Side-chain replacements in a minibinder against a putative ATPase

The target is a putative ATPase from Actinomycetes, or possibly one domain of it.

Target sequence: MAAEVPLRKLEVRGLTSLSHAVLELSSSVTLLVGPNGAGKSNVVDAFEWLGRIIDRQLNDTLVTRGGFAGLLHRPTDPSRTPEAIELEVWGDWKRDVSNGYRVEVAASTDDTGIVRETMLLHDRARYPRPYTTELGAARESRLRAEAEQEAKAAYVLSVVAGCRVFHFDDTSADAPVKRRIDPADNLTLAPDARNLAAVLLRLRSADPTSYRRIVRTVRTVAPYFDDFVLETEGNSIRLRWRERGLDSVFSADNLSDGTLRFVCLAVLLLQDNAPGTIVLDEPELGLHPFAIHQLAALLRRAAKDRRVVAATQSVTLLEQFSVEEVAIVERTGAGTQIQRPDPAALEEWLADYSLGELWEKNLLGGRPRPDDSPRVVS

Starting binder, 68 residues: SKYYQNRFKITAENVDKLMDQLEKYHYELQNAFKKYEDEPDSKEYKELKELIDDIQKVITKGLRKYLQ

Computed backbone of the complex, before any changes:
Amino acid sequence: MAAEVPLRKLEVRGLTSLSHAVLELSSSVTLLVGPNGAGKSNVVDAFEWLGRIIDRQLNDTLVTRGGFAGLLHRPTDPSRTPEAIELEVWGDWKRDVSNGYRVEVAASTDDTGIVRETMLLHDRARYPRPYTTELGAARESRLRAEAEQEAKAAYVLSVVAGCRVFHFDDTSADAPVKRRIDPADNLTLAPDARNLAAVLLRLRSADPTSYRRIVRTVRTVAPYFDDFVLETEGNSIRLRWRERGLDSVFSADNLSDGTLRFVCLAVLLLQDNAPGTIVLDEPELGLHPFAIHQLAALLRRAAKDRRVVAATQSVTLLEQFSVEEVAIVERTGAGTQIQRPDPAALEEWLADYSLGELWEKNLLGGRPRPDDSPRVVS
Amino acid sequence: SKYYQNRFKITAENVDKLMDQLEKYHYELQNAFKKYEDEPDSKEYKELKELIDDIQKVITKGLRKYLQ
Repeated sequence: MAAEVPLRKLEVRGLTSLSHAVLELSSSVTLLVGPNGAGKSNVVDAFEWLGRIIDRQLNDTLVTRGGFAGLLHRPTDPSRTPEAIELEVWGDWKRDVSNGYRVEVAASTDDTGIVRETMLLHDRARYPRPYTTELGAARESRLRAEAEQEAKAAYVLSVVAGCRVFHFDDTSADAPVKRRIDPADNLTLAPDARNLAAVLLRLRSADPTSYRRIVRTVRTVAPYFDDFVLETEGNSIRLRWRERGLDSVFSADNLSDGTLRFVCLAVLLLQDNAPGTIVLDEPELGLHPFAIHQLAALLRRAAKDRRVVAATQSVTLLEQFSVEEVAIVERTGAGTQIQRPDPAALEEWLADYSLGELWEKNLLGGRPRPDDSPRVVS
Repeated sequence: SKYYQNRFKITAENVDKLMDQLEKYHYELQNAFKKYEDEPDSKEYKELKELIDDIQKVITKGLRKYLQ
């Protein structure tokens, strides 16, 4: 399948710490950088909510998250509490045309949710403002059903559905990636990697070039790793592997947590059916420095034909990217804000220091500072 | 470059086989290196570490340039 339309912009209002936040995806890779508590995970959650909404999972998800009231932004002044949560995304320009999607989530009387969906179209060669088409209010999204009947809705859906958030942090004994899975669930890697073995099995025969690239990428961080062992048993498969020079077959439990996470990342970023926009929350966590260098290379490769967003606090990962690829996430009295560093304001510092050095010196504005320290911010 | 391609048979399959051998050699050197881990200031440690790092760079470049 060809890559989906990458996102160029996310705008969020009224969600958790996000009173009003705008993220421009001006580069093919964007690193969201900031301290714990700044709201990086809330930005990632906004992308995840869009996916859940269009999959008609709004109300099921609200139940597990403590209802609508638990998600609504609550400013210091209660009279300024927003009435609804609003999420808006735009896809990349194709020539002079961009498709977008806006959804407003409001409470019903029983703390369940109601959505109002708007399809957006902007032809900037002909019009100064976007054209809007309302889908109206409903308990769950109607975008997918509309896309089955209308080409305009299908273009909008390709933007929103092409954005996926991935979480590979669960490496416990019961982790989804370690379980047996139906080999037929193999088209693309699931957000939690539960179908990792099935995807690998398909790639080995249907796209052996990508398969070999994945294996060699894993070998760079785990030189003892020889190959996956991908044999179905009845109607199931699980992740197994063998060590170079040994006859023994090992399970996923025999990989270190960091290596297992890196395998998931390698498959995601090298598979043939990766999403048009990939969102990762602290993908470097638990990786050794060399594996973080390899992760950076994988992110750059994936970004050649898709959009990549990664929330991170890793100096090692940050050092692999330019200032134009960074978005600073800070929590202020007005809520979480997202700002791009100004390269001109940092020009003198960048002559002598890497981006990672500037972050460590608290010069990018995303880390807590002593009161009288000088700052360079956008 | 047609001349060199015919003489050396540079294809994705040939690069893949060479990468297998290089990765095997790299792993064997890392195993041999383990006996010097307690001597980080020794000449042998420093020289083997540099060789292992250089081979790692070649493997990484080969992966990025020739198998993509």

The site is mostly helical. It includes a basic group (Arg212, Arg213, Arg216 and Arg219), Thr217 and Thr220, the loop residues Pro223, Tyr224 and Arg244, and a helical stretch bearing Phe290, Gln294 and Arg301. The binder meets it with its second and third helices. All structures and binding changes here are computational predictions, and none has been confirmed by measurement. Each design makes one replacement in the parent sequence, meaning the best binder so far.

1. Leu63 to Glu greatly weakens predicted binding. The leucine, on helix 3, rests against the target's Arg213, Arg216 and Thr217, whereas the glutamate variant cannot be placed reliably on the target. An acid might seem to suit the arginines, but their aliphatic stems probably need a nonpolar partner here. Leu63 stays.

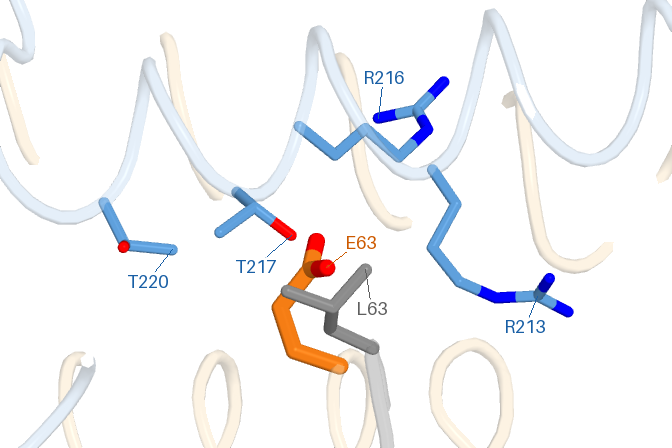
Leu63 to Glu, with the old side chain in gray, the new one in orange, and target residues Arg213, Arg216, Thr217 and Thr220 in blue. Dashes in these pictures mark polar contacts in a single prediction; the text goes by what most predictions agree on, which may be fewer bonds.

2. Gln30 to Trp is expected to improve binding greatly. On helix 2, glutamine touches the target's Pro223, while tryptophan covers Tyr224 too, its broad indole plausibly fitting both rings. Elsewhere, binder His26 meets Pro223, Tyr27 hydrogen bonds to the target's Arg244 backbone, and Thr60 to target Gln294, although binder Asp20 loses its salt bridge to Arg219. This design becomes the parent sequence.

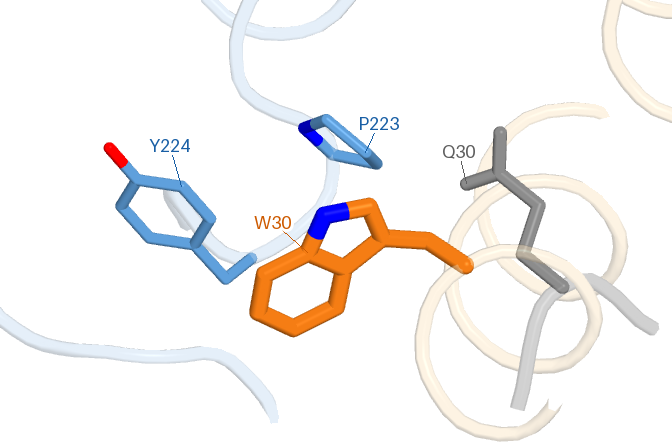
Gln30 to Trp, with target residues Pro223 and Tyr224.

3. Carrying Tyr27 to Phe, the binder is predicted to attach about as firmly as before. The ring still lies against the target's Pro223, Tyr224 and Arg244, but the hydrogen bonds to Glu243 and the Arg244 backbone are gone. They appear to add little, perhaps because water serves those groups equally well. The parent sequence keeps Tyr27.

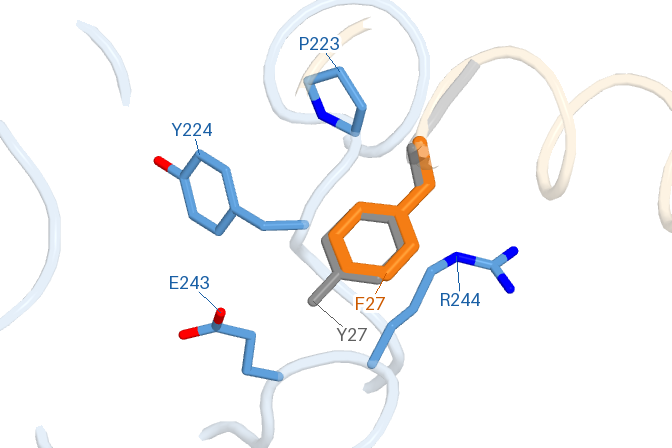
Tyr27 to Phe, with target residues Pro223, Tyr224, Glu243 and Arg244.

4. The Ile59 to Lys mutant is computed to be strongly affinity-reducing. Isoleucine only grazes the target's Thr220; lysine presses against it and hydrogen bonds to the Arg219 backbone. Binder Gln56 and Thr60 also gain contacts, while Tyr27 loses touch with target Pro223. The cost of confining a positive charge near arginines probably outweighs the gains, and Ile59 is retained.

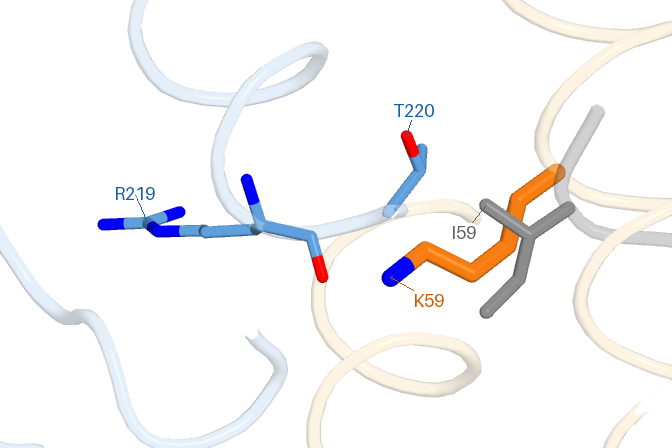
Ile59 to Lys, beside the target's Arg219 and Thr220.

5. Asp16 to Trp sharply weakens modelled binding. The aspartate, on helix 2, forms salt bridges with the target's Arg212 and Arg216, along with a backbone hydrogen bond to Arg216. With tryptophan, no dependable bound arrangement emerges. Lost charge, added bulk or both could be responsible, and the replacement is dropped.

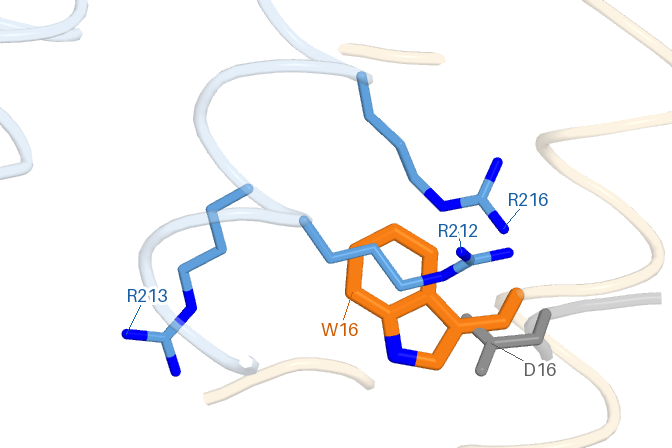
Asp16 to Trp, laid onto the earlier design's pose, with target residues Arg212, Arg213 and Arg216.

6. Asp16 to Lys is expected to weaken binding greatly. A positive side chain replaces the acid that pairs with target Arg212 and Arg216, and the binder's placement is again uncertain. Repulsion may contribute, but losing the carboxylate is the simplest explanation that covers both lysine and tryptophan. Asp16 stays.

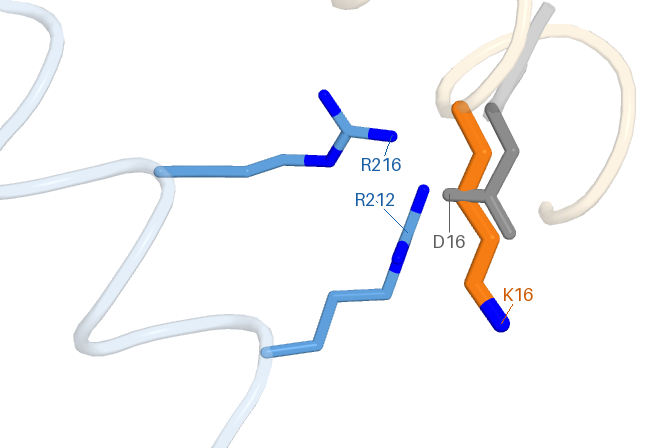
Asp16 to Lys, laid onto the earlier design's pose, with target residues Arg212 and Arg216.

7. With Glu23 to Tyr, the binder is predicted to hold the target far less firmly. Glutamate lies along the target's Arg216 and forms salt bridges with it and Arg219; the tyrosine variant has no well-defined position on the target. A bulky neutral ring presumably cannot stand in for that charge pairing. The parent sequence is unchanged.

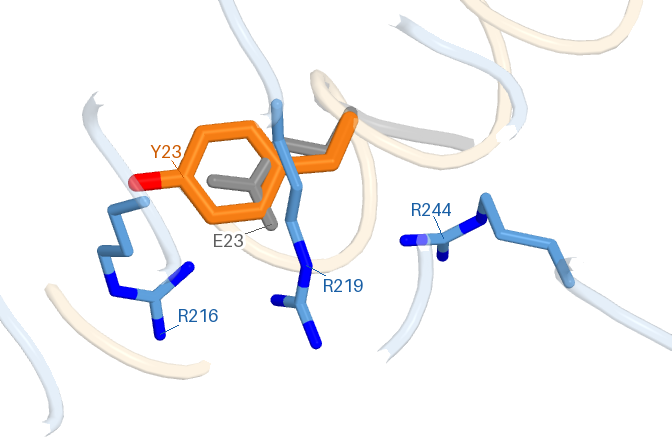
Glu23 to Tyr, laid onto the earlier design's pose, with target residues Arg216, Arg219 and Arg244.

8. Tyr27 to Val is classed as a large loss of predicted affinity. Tyrosine spans the target's Pro223, Tyr224 and Arg244, while valine yields no trustworthy model of the complex. Since phenylalanine is tolerated, the ring seems to be what matters. Valine has less reach and is also less suited to a helix. Tyr27 remains.

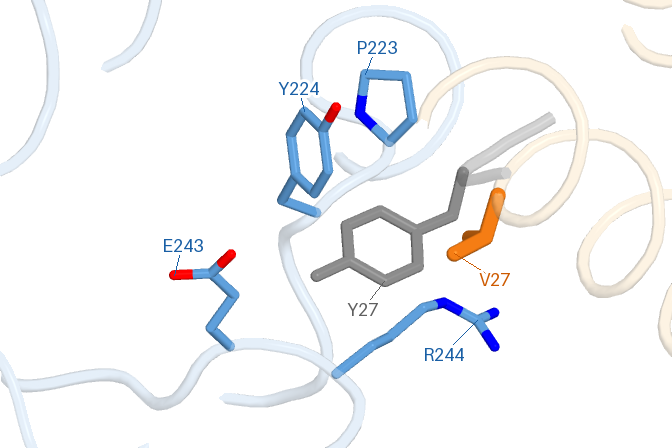
Tyr27 to Val, with target residues Pro223, Tyr224, Glu243 and Arg244.

9. Arg64 to Pro weakens predicted binding. Arginine only brushes the target's His293 and Ala297, and proline makes no lasting contact. Binder Thr60 trades its hydrogen bond for packing against target Thr220 and Gln294, Leu63 leaves target Thr217, and Tyr27 loses its bond to the Arg244 backbone. Proline probably distorts helix 3 and shifts these residues. It is not carried forward.

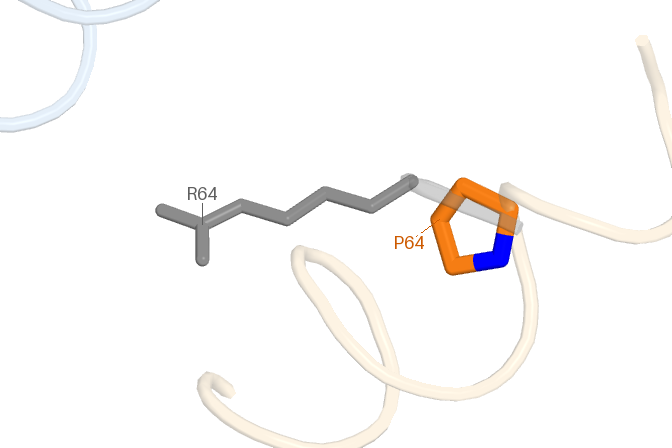
Arg64 to Pro, with the old binder laid onto the new pose and no target residue near enough to draw.

10. Gln56 to Leu is expected to leave binding about as it is. Both side chains sit against the target's Phe290, which suggests that this contact does not depend on the amide and gains little from extra hydrophobicity. Gln56 stays.

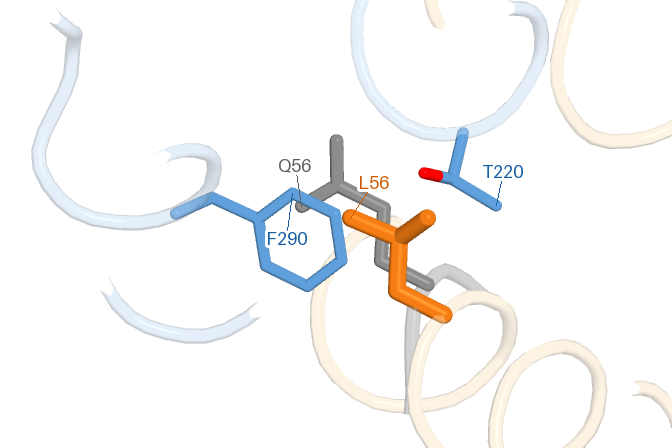
Gln56 to Leu, beside the target's Thr220 and Phe290.

11. Carrying Thr60 to Trp, the binder is modelled as attaching less firmly. Threonine's hydrogen bond to target Gln294 gives way to indole packing against Gln294 and Ala297. The added surface apparently does not repay the lost bond, or the ring may be too large here. Thr60 is kept.

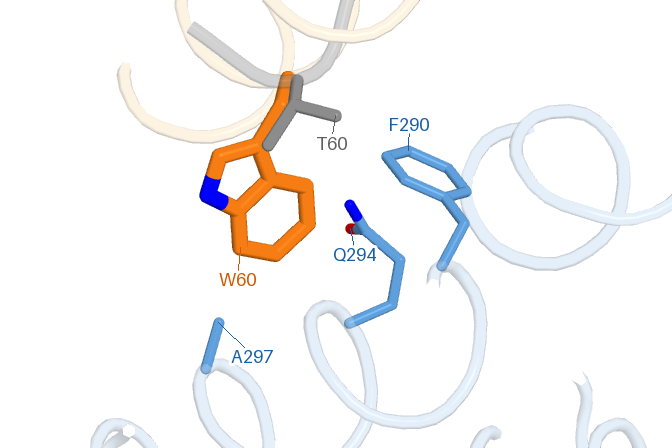
Thr60 to Trp, with target residues Phe290, Gln294 and Ala297.

12. The Gln56 to Ser mutant is predicted to be affinity-reducing. Serine still touches target Phe290, and adds packing against Thr220 and a hydrogen bond to its backbone. Binder Thr60 and Leu63 gain contacts too, but Met19 parts from target Arg216 and Leu63 from Thr217. Given that leucine is tolerated, a longer side chain may help seat the binder. The replacement is dropped.

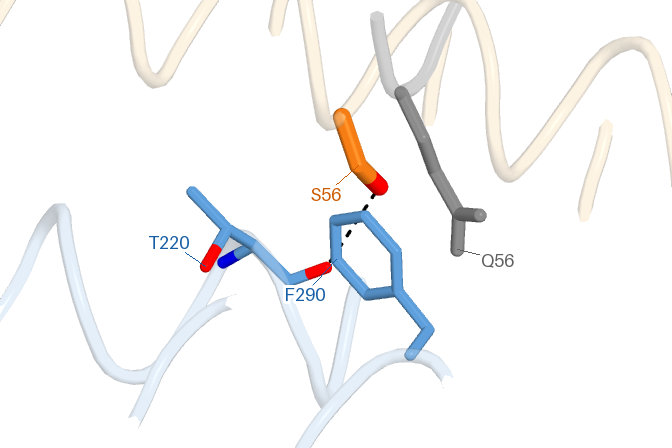
Gln56 to Ser, beside the target's Thr220 and Phe290.

13. Lys17 to Glu improves predicted binding. Neither residue contacts the target consistently, and binder Glu23 loses its packing against target Arg216, so the contacts do not explain the gain. A more negative helix 2 may be better attracted to the basic site. This design becomes the parent sequence.

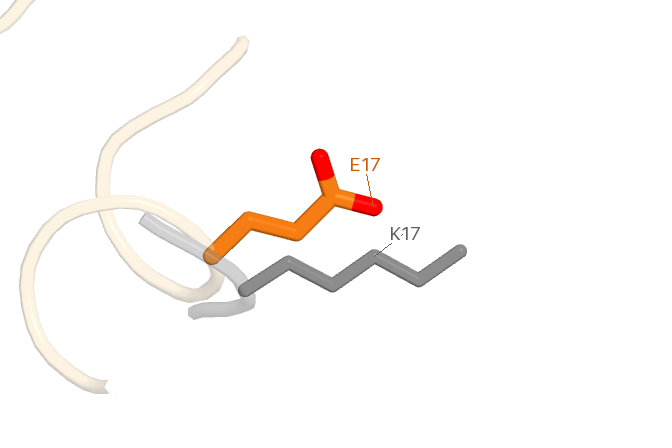
Lys17 to Glu, with no target residue near enough to draw.

14. Lys65 to Ile is expected to improve binding. Neither side chain keeps hold of the target, though nearby binder Leu63 gains contact with target Thr220. Removing a positive charge or subtly reseating helix 3 could help, but the cause is uncertain. The replacement is kept.

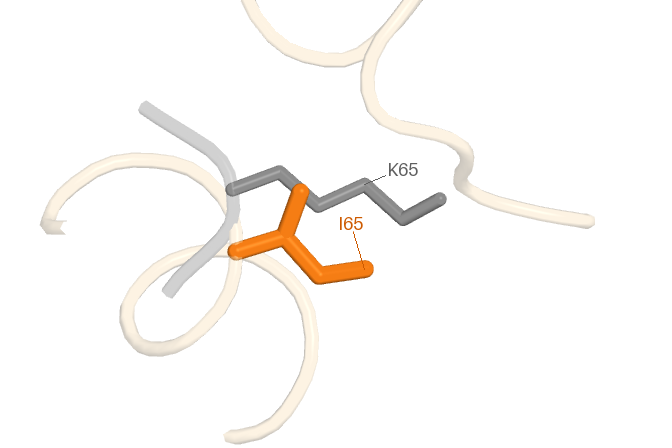
Lys65 to Ile, with no target residue close enough to show.

The best design overall combines Gln30 to Trp, Lys17 to Glu and Lys65 to Ile. It is predicted to bind far better than the starting binder, with a confidently modelled interface.

Final sequence: SKYYQNRFKITAENVDELMDQLEKYHYELWNAFKKYEDEPDSKEYKELKELIDDIQKVITKGLRIYLQ

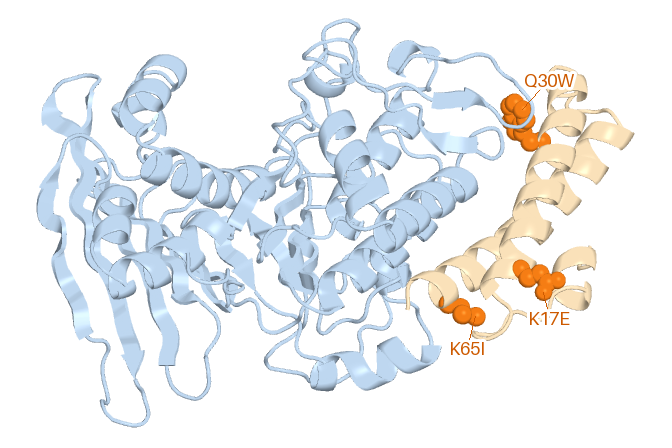
The whole final complex, with the target in pale blue, the binder in pale orange, and side chains that differ from the start as orange spheres.

On helix 2, the predictions favor acids toward the target's arginines and aromatic rings toward its Pro223 and Tyr224. Binder Asp20 and Glu23 supply the final salt bridges, with Met19 against target Arg216. Asp16 also appears worth keeping, although it is not among the final contacts. Position 27 accepts Tyr or Phe, and position 30 prefers Trp to Gln.

On helix 3, they favor Gln or Leu at 56, small polar Thr at 60, and nonpolar Ile59 and Leu63 against target Thr220. Binder Tyr66 and Leu67 extend the interface around target Arg213, but no replacements test them. Away from direct contact, Glu17 and Ile65 are preferred to lysines. The predictions argue against removing the acids at 16 and 23 or the ring at 27, putting charge at 59 or 63, shrinking 56, adding bulk at 60, and placing proline within helix 3.